Mutations in a nanobody directed at a DUF3622 domain-containing protein

The target was the DUF3622 domain-containing protein of Ferrimonas balearica, with the sequence: MAQGKKYDFRVIENDGSWTAEIVRKISNRKSKVTQRQDGFGSEADAQAWAEQAIAGFVKQQAERNQRKATQRTEREAQALRQAAKAEQKRAERAAAMEEGFEDDFED

The starting nanobody, numbered sequentially along its chain, was: QVQLAESGGGLVQPGGSLRLSCSASGGIDGILIMGWYRQAPGKQRELVASIFLFGDGGTNYADSVKGRFTISRDNVEKRVYLEMNNLKPEDTAVYYCNASRDGVSYWGQGTQVTVSS

Predicted complex (target, then binder):
């Protein structure tokens, strides 16, 4: 999809053969050819290759983003469990102090 | 740095078959496209076949090999194969494995394929 115009492509004819180039945006003023494939017999084949390659790169980036979001959620869940465990220990310690305090004074 | 190793070349008669193999090692994360090129004496290196290492593995073939050659992949081992059938004398060349990462091409040492009577 065109969301995130990080990738674009161009096709170039050279003596009846076609080359596809994938262009990655580096900054607002800089772009770099990051993938190139020559030897296509038609413009349509070169374009189809470029579109498929870009779709793959976009999907790969989306999968990385999803993995990072999952890791963040797992860290948040772990922090909540740790906080709950600490609260439980605090309650148990307070109860034990009440029982231990009574026992200490009998002797 | 990506390192590529080809194997499977050799001498074969016209109409015969060979299977080339290429394995990638080193910094192979981020390689999304691999393929085969060939170079005959006195000619420029030309694309033979390429394959995506993502999705359904879309392929591309030079017109001169369509229907005779098949590229395939092993995404787990980062290997690609070229099955070459119905070989012809004009297929005689050094075959090179290629991998593309971040706009940089990496090449193997090449493997000789000779099709002769």
């Amino acid at each position: 999809m065109a969301q995130g115009k990080k990738y674009d492509f161009r096709v170039i004819e050279n003596d009846g053969s076609w080359t596809a180039e994938i262009v990655r945006k580096i900054s607002n003023r800089k772009s770099k050819v990051t993938q190139r494939q020559d030897g296509f017999g038609s413009e349509a084949d070169a374009q189809a290759w470029a579109e498929q390659a870009i779709a793959g790169f976009v999907k790969q980036q989306a999968e990385r983003n999803q993995r990072k979001a999952t890791q963040r959620t797992e860290r948040e869940a772990q922090a909540l469990r740790q906080a709950a465990k600490a609260e439980q220990k605090r309650a148990e310690r307070a109860a034990a102090m009440e029982e231990g305090f009574e026992d200490d004074f009998e002797d | 740095q990506v390192q590529l190793a080809e194997s499977g070349g050799g001498l074969v008669q016209p109409g015969g078959s060979l299977r080339l193999s290429c394995s990638a090692s080193g910094g192979i994360d981020g390689i999304l496209i691999m393929g085969w090129y060939r170079q005959a004496p006195g000619k420029q290196r030309e694309l033979v076949a390429s394959i995506f290492l993502f999705g359904d593995g879309g392929t591309n073939y030079a017109d001169s090999v369509k229907g005779r050659f098949t590229i395939s992949r092993d995404n787990v081992e980062k290997r690609v194969y070229l099955e070459m059938n119905n070989l012809k004398p004009e297929d005689t060349a050094v075959y090179y494995c290629n991998a593309s990462r971040d706009g940089v091409s990496y090449w193997g040492q090449g493997t000789q394929v000779t099709v002769s009577s």

All structures were modelled, and every statement about binding is a prediction drawn from those models, not a measurement.

The first mutant combined I33L in CDR1 with S50H and F54L in CDR2, and was predicted to bind far more weakly than the starting design. Originally, the binder's Ile33 lay against target Gln35 and Trp49, its Ser50 hydrogen bonded to target Gln37, and its Phe54 rested on target Gly56. The mutant could not be placed reliably, so the damage could not be traced to any one mutation.

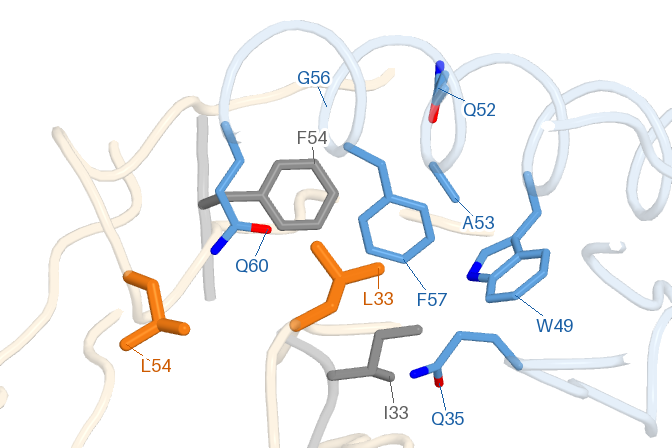
I33L and F54L near target Gln35, Trp49 and Gly56, with old side chains in gray, new ones in orange and target residues in blue. Throughout, dashed lines are the polar contacts of just the one model drawn; the description keeps to bonds found in a majority of the models.

F52Y alone, in CDR2, ranked lower than the starting design. The binder's Phe52 had packed against Trp49, Gln52 and Ala53 of a target helix. No dependable model of the mutant emerged, but tyrosine adds only a hydroxyl, which may have lacked room or a polar partner there.

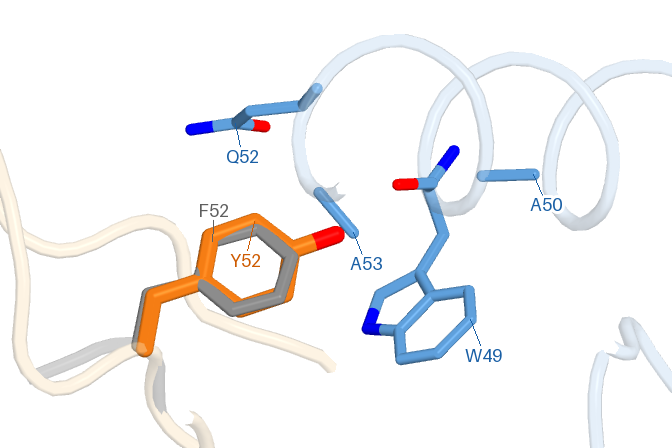
F52Y laid onto the earlier pose, with target Trp49, Gln52 and Ala53.

With I33M and the CDR3 mutation D102E, predicted affinity was lower. Methionine replaced the branched side chain beside target Gln35 and Trp49 with a longer, more flexible one. Glutamate lengthened a residue that had only grazed target Lys32 and Thr34. The binding geometry was uncertain and offered no explanation.

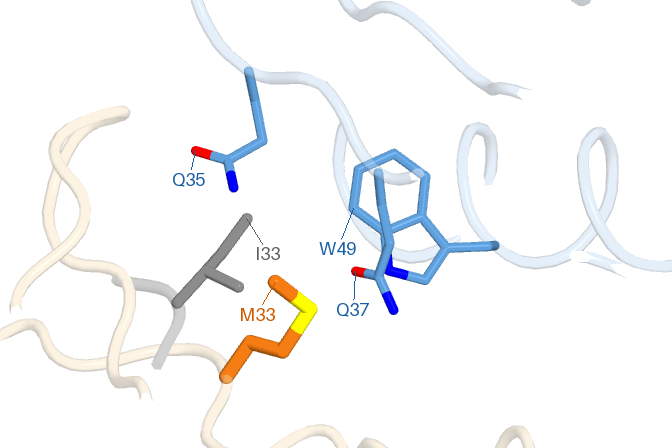
I33M with target Gln35, Gln37 and Trp49.

The mutant carrying I33T and, in CDR3, G103R was expected to be a stronger binder, and became the working design. The smaller Thr33 only brushed target Gln37 and Trp49. Arg103 exchanged glycine's backbone hydrogen bond with target Thr34 for packing against target Val33 and Arg36, although this brought like charges together.

The nanobody also shifted. Its Leu32 left target Gln60 and met Gln35, while its framework Tyr37 formed hydrogen bonds to target Gln37 and the backbone of Asp38. The hydrogen bond from binder Ser50 to target Gln37 disappeared, as did the packing of binder Asn60 on target Phe40. The gain may have come from this repositioning, and neither mutation could be credited alone.

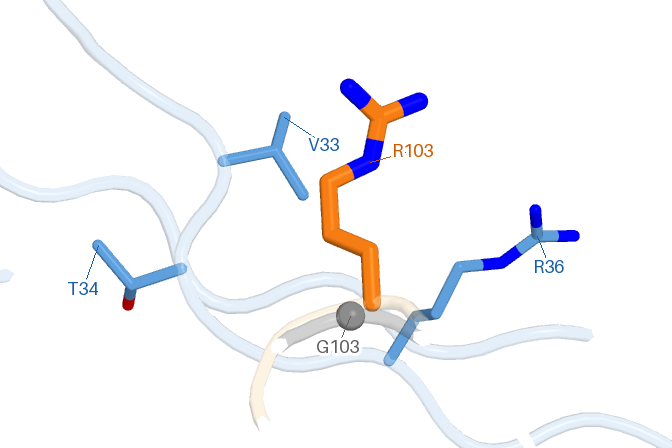
G103R with target Val33, Thr34 and Arg36, the old binder laid onto the new pose.

S100N and R103H, both in CDR3, left predicted affinity essentially unchanged and were not retained. The binder's Ser100 had scarcely reached target Arg36, whereas Asn100 hydrogen bonded to target Gln37. His103 avoided the close pairing of positive charges and restored the backbone bond to target Thr34, but gave up arginine's packing. These gains and losses may have cancelled.

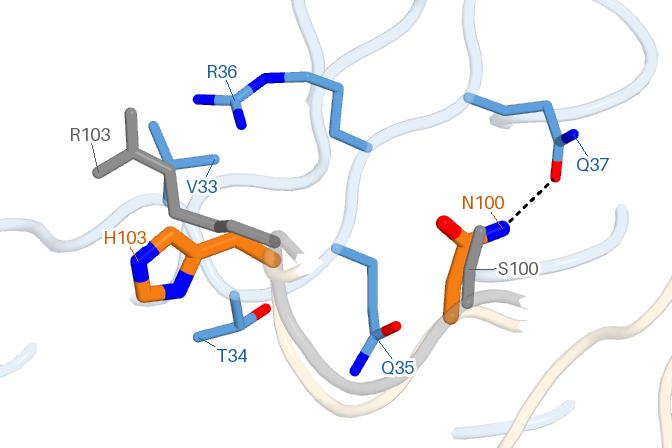
S100N and R103H along target Val33 to Gln37.

The single mutation R103M was predicted to bind much more tightly, and was carried into the working design. Where arginine had contacted target Val33 and Arg36, methionine lay along the strand from Val33 through Thr34 and Gln35 to Arg36. A long, uncharged side chain probably suited this surface because it could cover it without being repelled by Arg36. The gain came despite the loss of a hydrogen bond from binder Gln44 to the backbone of target Asp15.

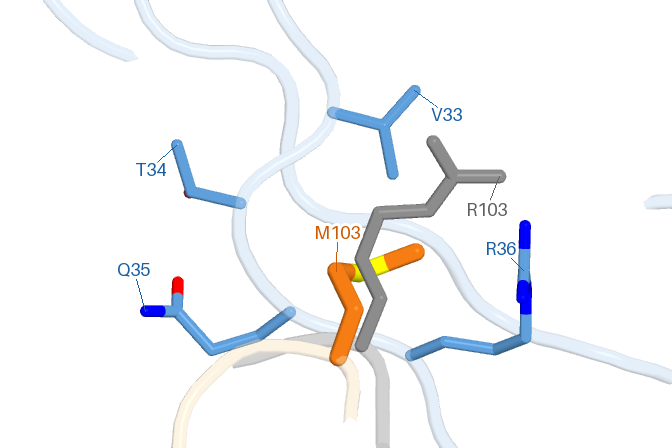
R103M with target Val33, Thr34, Gln35 and Arg36.

Pairing L32I in CDR1 with S50A gave a mutant that ranked lower than the working design. Ile32 packed against target Gln35 and Phe57 just as leucine had. Ala50 kept serine's marginal contact with target Gln37 but no longer reached Trp49. Such small differences did not clearly account for the result.

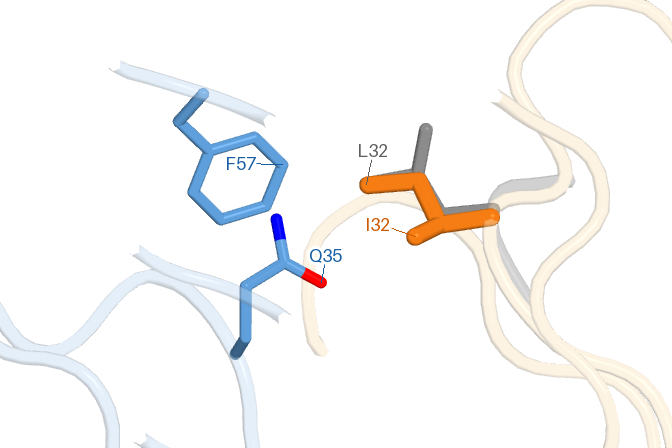
L32I with target Gln35 and Phe57.

G58H in CDR2, together with M103H, was expected to make a far weaker binder. The binder's Gly58 had been in light contact with target Gln52, and the mutant's position on the target was unresolved. Losing methionine's packing along target Val33 to Arg36 was a plausible cost, though a ring in place of glycine may also have disturbed CDR2.

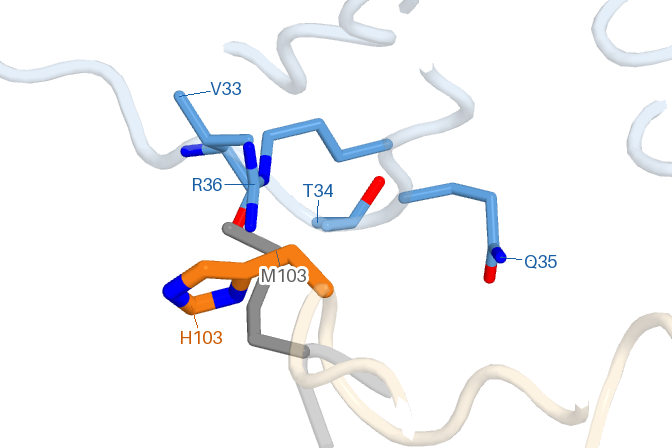
M103H with target Val33, Thr34, Gln35 and Arg36.

Predicted affinity was also much lower for F52L with M103A. Leu52 still met target Gln52 and Ala53 but lost phenylalanine's contact with Trp49. Ala103 stayed against target Val33, Thr34 and Gln35, and its backbone hydrogen bonded to Thr34 and Arg36, but it no longer packed on Arg36. Both side chains had shrunk, and the new bonds apparently did not make up for the lost surface.

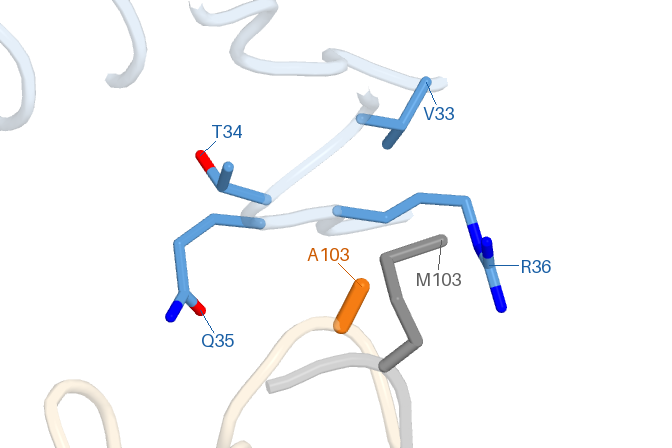
M103A with target Val33, Thr34, Gln35 and Arg36.

The CDR2 double mutant S50E and G58V was predicted to bind far worse. The binder's Ser50 had been only loosely associated with target Gln37 and Trp49, and its Gly58 with target Gln52. Without a trustworthy model the cause remained open, although burying a carboxylate beside tryptophan or restricting a glycine backbone could each be costly.

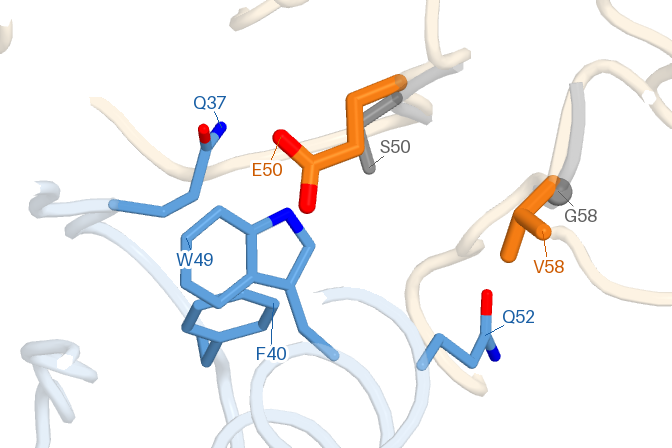
S50E and G58V laid onto the earlier pose, with target Gln37, Phe40, Trp49 and Gln52.

S50R, F52L and F54Y, made together, ranked far below the working design. They put a positive charge near target Trp49, removed the ring that packed against it, and added a hydroxyl to the ring resting on target Gly56 and Phe57. Each could have unsettled packing on the helix, but no convincing arrangement was found to distinguish them.

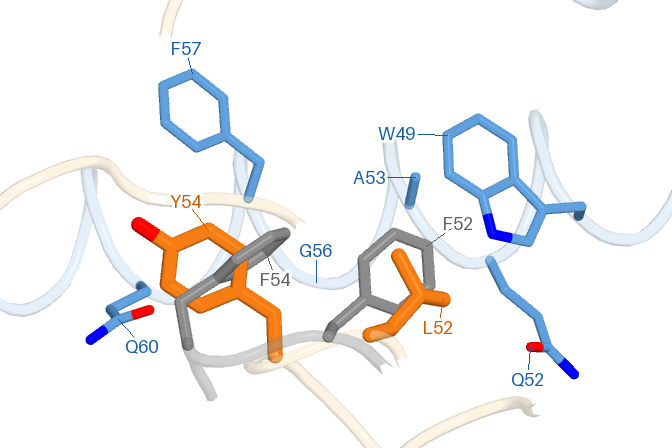
F52L and F54Y with target Trp49, Gln52, Ala53, Gly56 and Phe57.

F52Y was tried again, now alongside Thr33 and Met103, and was predicted to bind much more weakly. As before, phenylalanine had packed on target Trp49, Gln52 and Ala53, and the tyrosine mutant had no well-defined placement. The same direction of change in both backgrounds suggested that this site tolerated the added hydroxyl poorly.

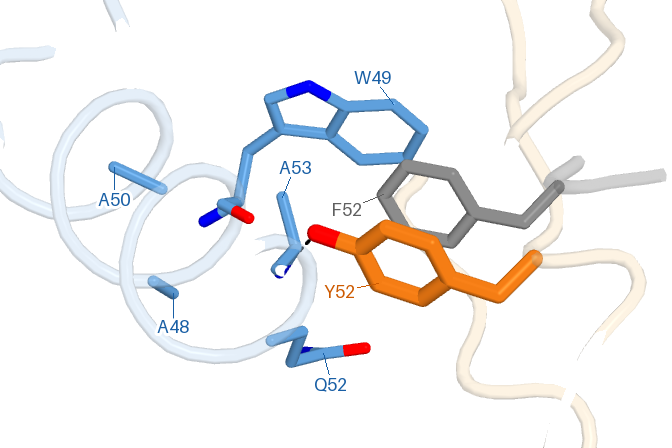
F52Y with target Ala48, Trp49, Gln52 and Ala53.

The CDR2 triple mutant S50Y, F52I and T59H was predicted to bind better and became the working design. Unlike serine, Tyr50 packed against target Phe40, Trp49 and Gln52, and hydrogen bonded to Gln52 and the backbone of Trp49. Ile52 kept target Gln52 and Ala53 while giving up Trp49. His59 replaced threonine's glancing contact with target Gln52 with a hydrogen bond from its own backbone. The aromatic contact with Trp49 had in effect moved from binder position 52 to 50, and the smaller isoleucine may have made room for it, although the mutations were not tested separately.

Elsewhere, binder Leu32 gained contact with target Ala53, binder Thr33 hydrogen bonded to target Trp49, and binder Asp56 settled against target Lys59. Binder Leu47 lost its packing on target Gln37, and the salt bridge between binder Lys66 and target Asp45 was broken.

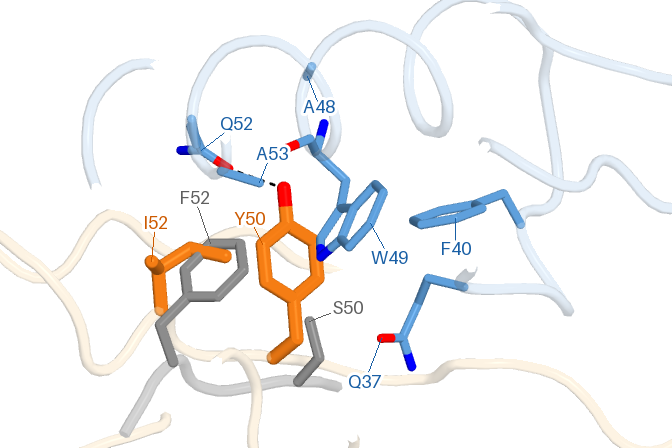
S50Y and F52I with target Phe40, Trp49, Gln52 and Ala53.

For R101N, in CDR3, predicted affinity was far lower. The binder's Arg101 had made only slight contact with target Gln35, and the mutant could not be positioned with confidence. The contacts did not explain so large an effect, though arginine may have supported the shape of the loop.

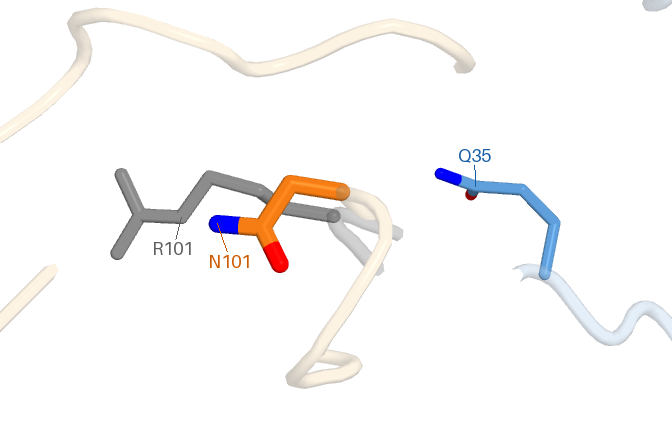
R101N laid onto the earlier pose, with target Gln35.

A mutant bearing Y50F, I52K and G58L was expected to be a much weaker binder. Phenylalanine lacked the hydroxyl available to Tyr50 for hydrogen bonding at target Trp49 and Gln52. Lysine brought a charge to the site beside target Ala53, and leucine added bulk near target Gln52. Any of these might have contributed, as the modelled complex was unreliable.

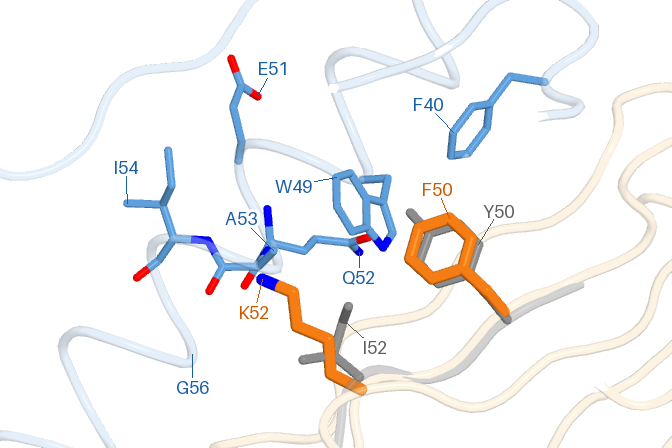
Y50F and I52K laid onto the earlier pose, with target Phe40, Trp49, Gln52 and Ala53.

N98A, in CDR3, ranked lower than the working design. The binder's Asn98 had hydrogen bonded to target Gln37, whereas alanine made no consistent contact with the target. Because the mutation was made alone, it supported a real contribution from this pairing of amides within the model.

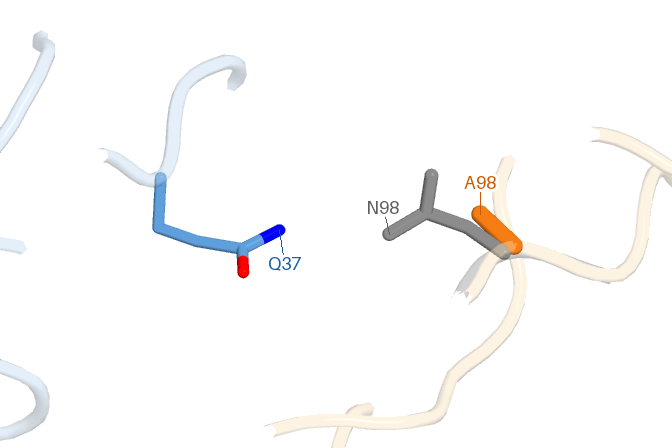
N98A with target Gln37.

L32I, Y50V and D102G together were predicted to bind far worse. Ile32 kept target Gln35 and Phe57 but lost leucine's contacts with Trp49 and Ala53. Val50 merely skimmed target Gln37 and Trp49, forfeiting tyrosine's packing and hydrogen bonds. Gly102 preserved the backbone bond to target Gln35 and added one to the backbone of Arg36. Hydrogen bonds from binder Thr33, His59 and Asn98 to target Trp49, Gln52 and Gln37, respectively, also vanished, suggesting that the centre of the interface had loosened.

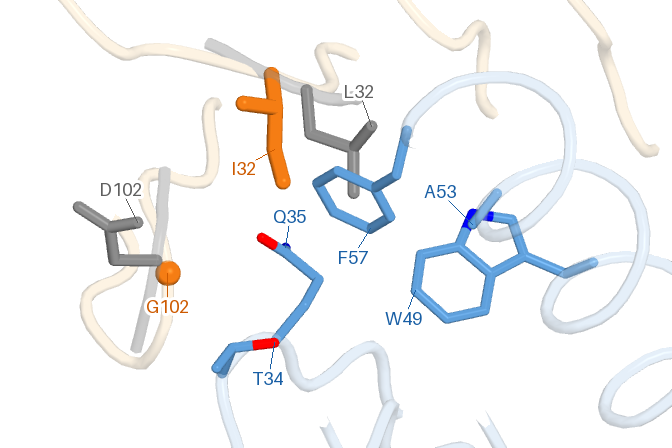
L32I and D102G with target Thr34, Gln35, Trp49, Ala53 and Phe57.

T33R alone was predicted to bind more weakly. Threonine had packed on target Gln37 and hydrogen bonded to Trp49, whereas arginine lay against target Ala48 and Gln52, with the nanobody in a different orientation. The long, charged side chain probably did not fit the space that threonine had occupied.

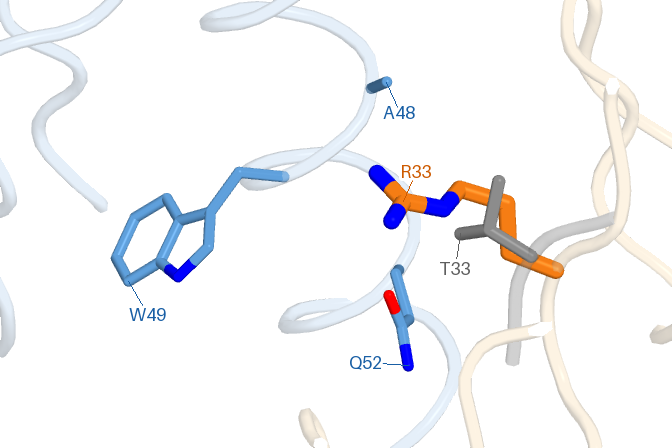
T33R with target Ala48, Trp49 and Gln52, the old binder laid onto the new pose.

The combination of T33V with G55R in CDR2 ranked far lower. Valine resembles threonine in shape but cannot make its side-chain hydrogen bond to target Trp49. Arginine replaced a glycine at the fringe of target Gly56 and Lys59, where it might have been repelled by the lysine. No credible binding mode was obtained, and the two effects could not be separated.

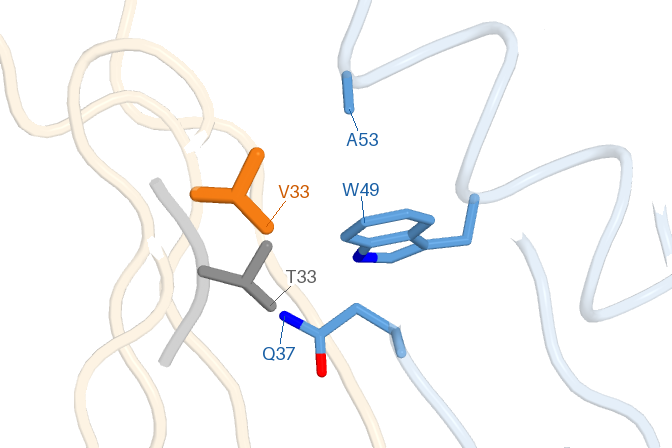
T33V with target Gln37, Trp49 and Ala53.

The best design overall therefore carried I33T, S50Y, F52I, T59H and G103M. It ranked far higher than the starting design, although its modelled interface was only moderately confident. Its sequence was: QVQLAESGGGLVQPGGSLRLSCSASGGIDGILTMGWYRQAPGKQRELVAYIILFGDGGHNYADSVKGRFTISRDNVEKRVYLEMNNLKPEDTAVYYCNASRDMVSYWGQGTQVTVSS

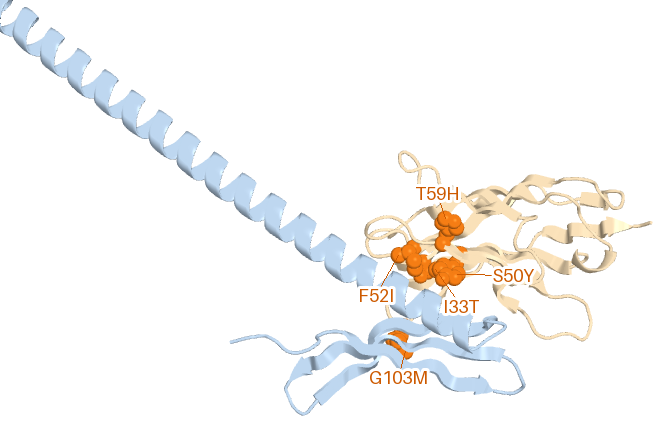
The final complex, with the target in pale blue, the binder in pale orange and the side chains that differ from the start as orange spheres.

Taken together, the predictions favored a binder that covered both the target's strand from Val33 to Phe40 and its helical face from Trp49 to Gln60. On the strand, they favored long, uncharged methionine at binder position 103, and hydrogen-bonding partners for target Gln37, supplied by binder Asn98, Tyr37 and Ser100. Around target Trp49, they favored small, polar threonine at binder position 33, and tyrosine at 50 paired with nonpolar isoleucine at 52. Binder Leu32 and Phe54 provided hydrophobic cover for target Phe57, and binder Asp56 formed a salt bridge with target Lys59.

The predictions argued against arginine at binder position 33, tyrosine at 52, a positive charge at 103, and the loss of Asn98 or Arg101. Charged residues at binder positions 50 and 52, and replacements for Gly55 or Gly58, also appeared only in lower-ranking mutants, but always with other mutations, so the case for avoiding them was less certain.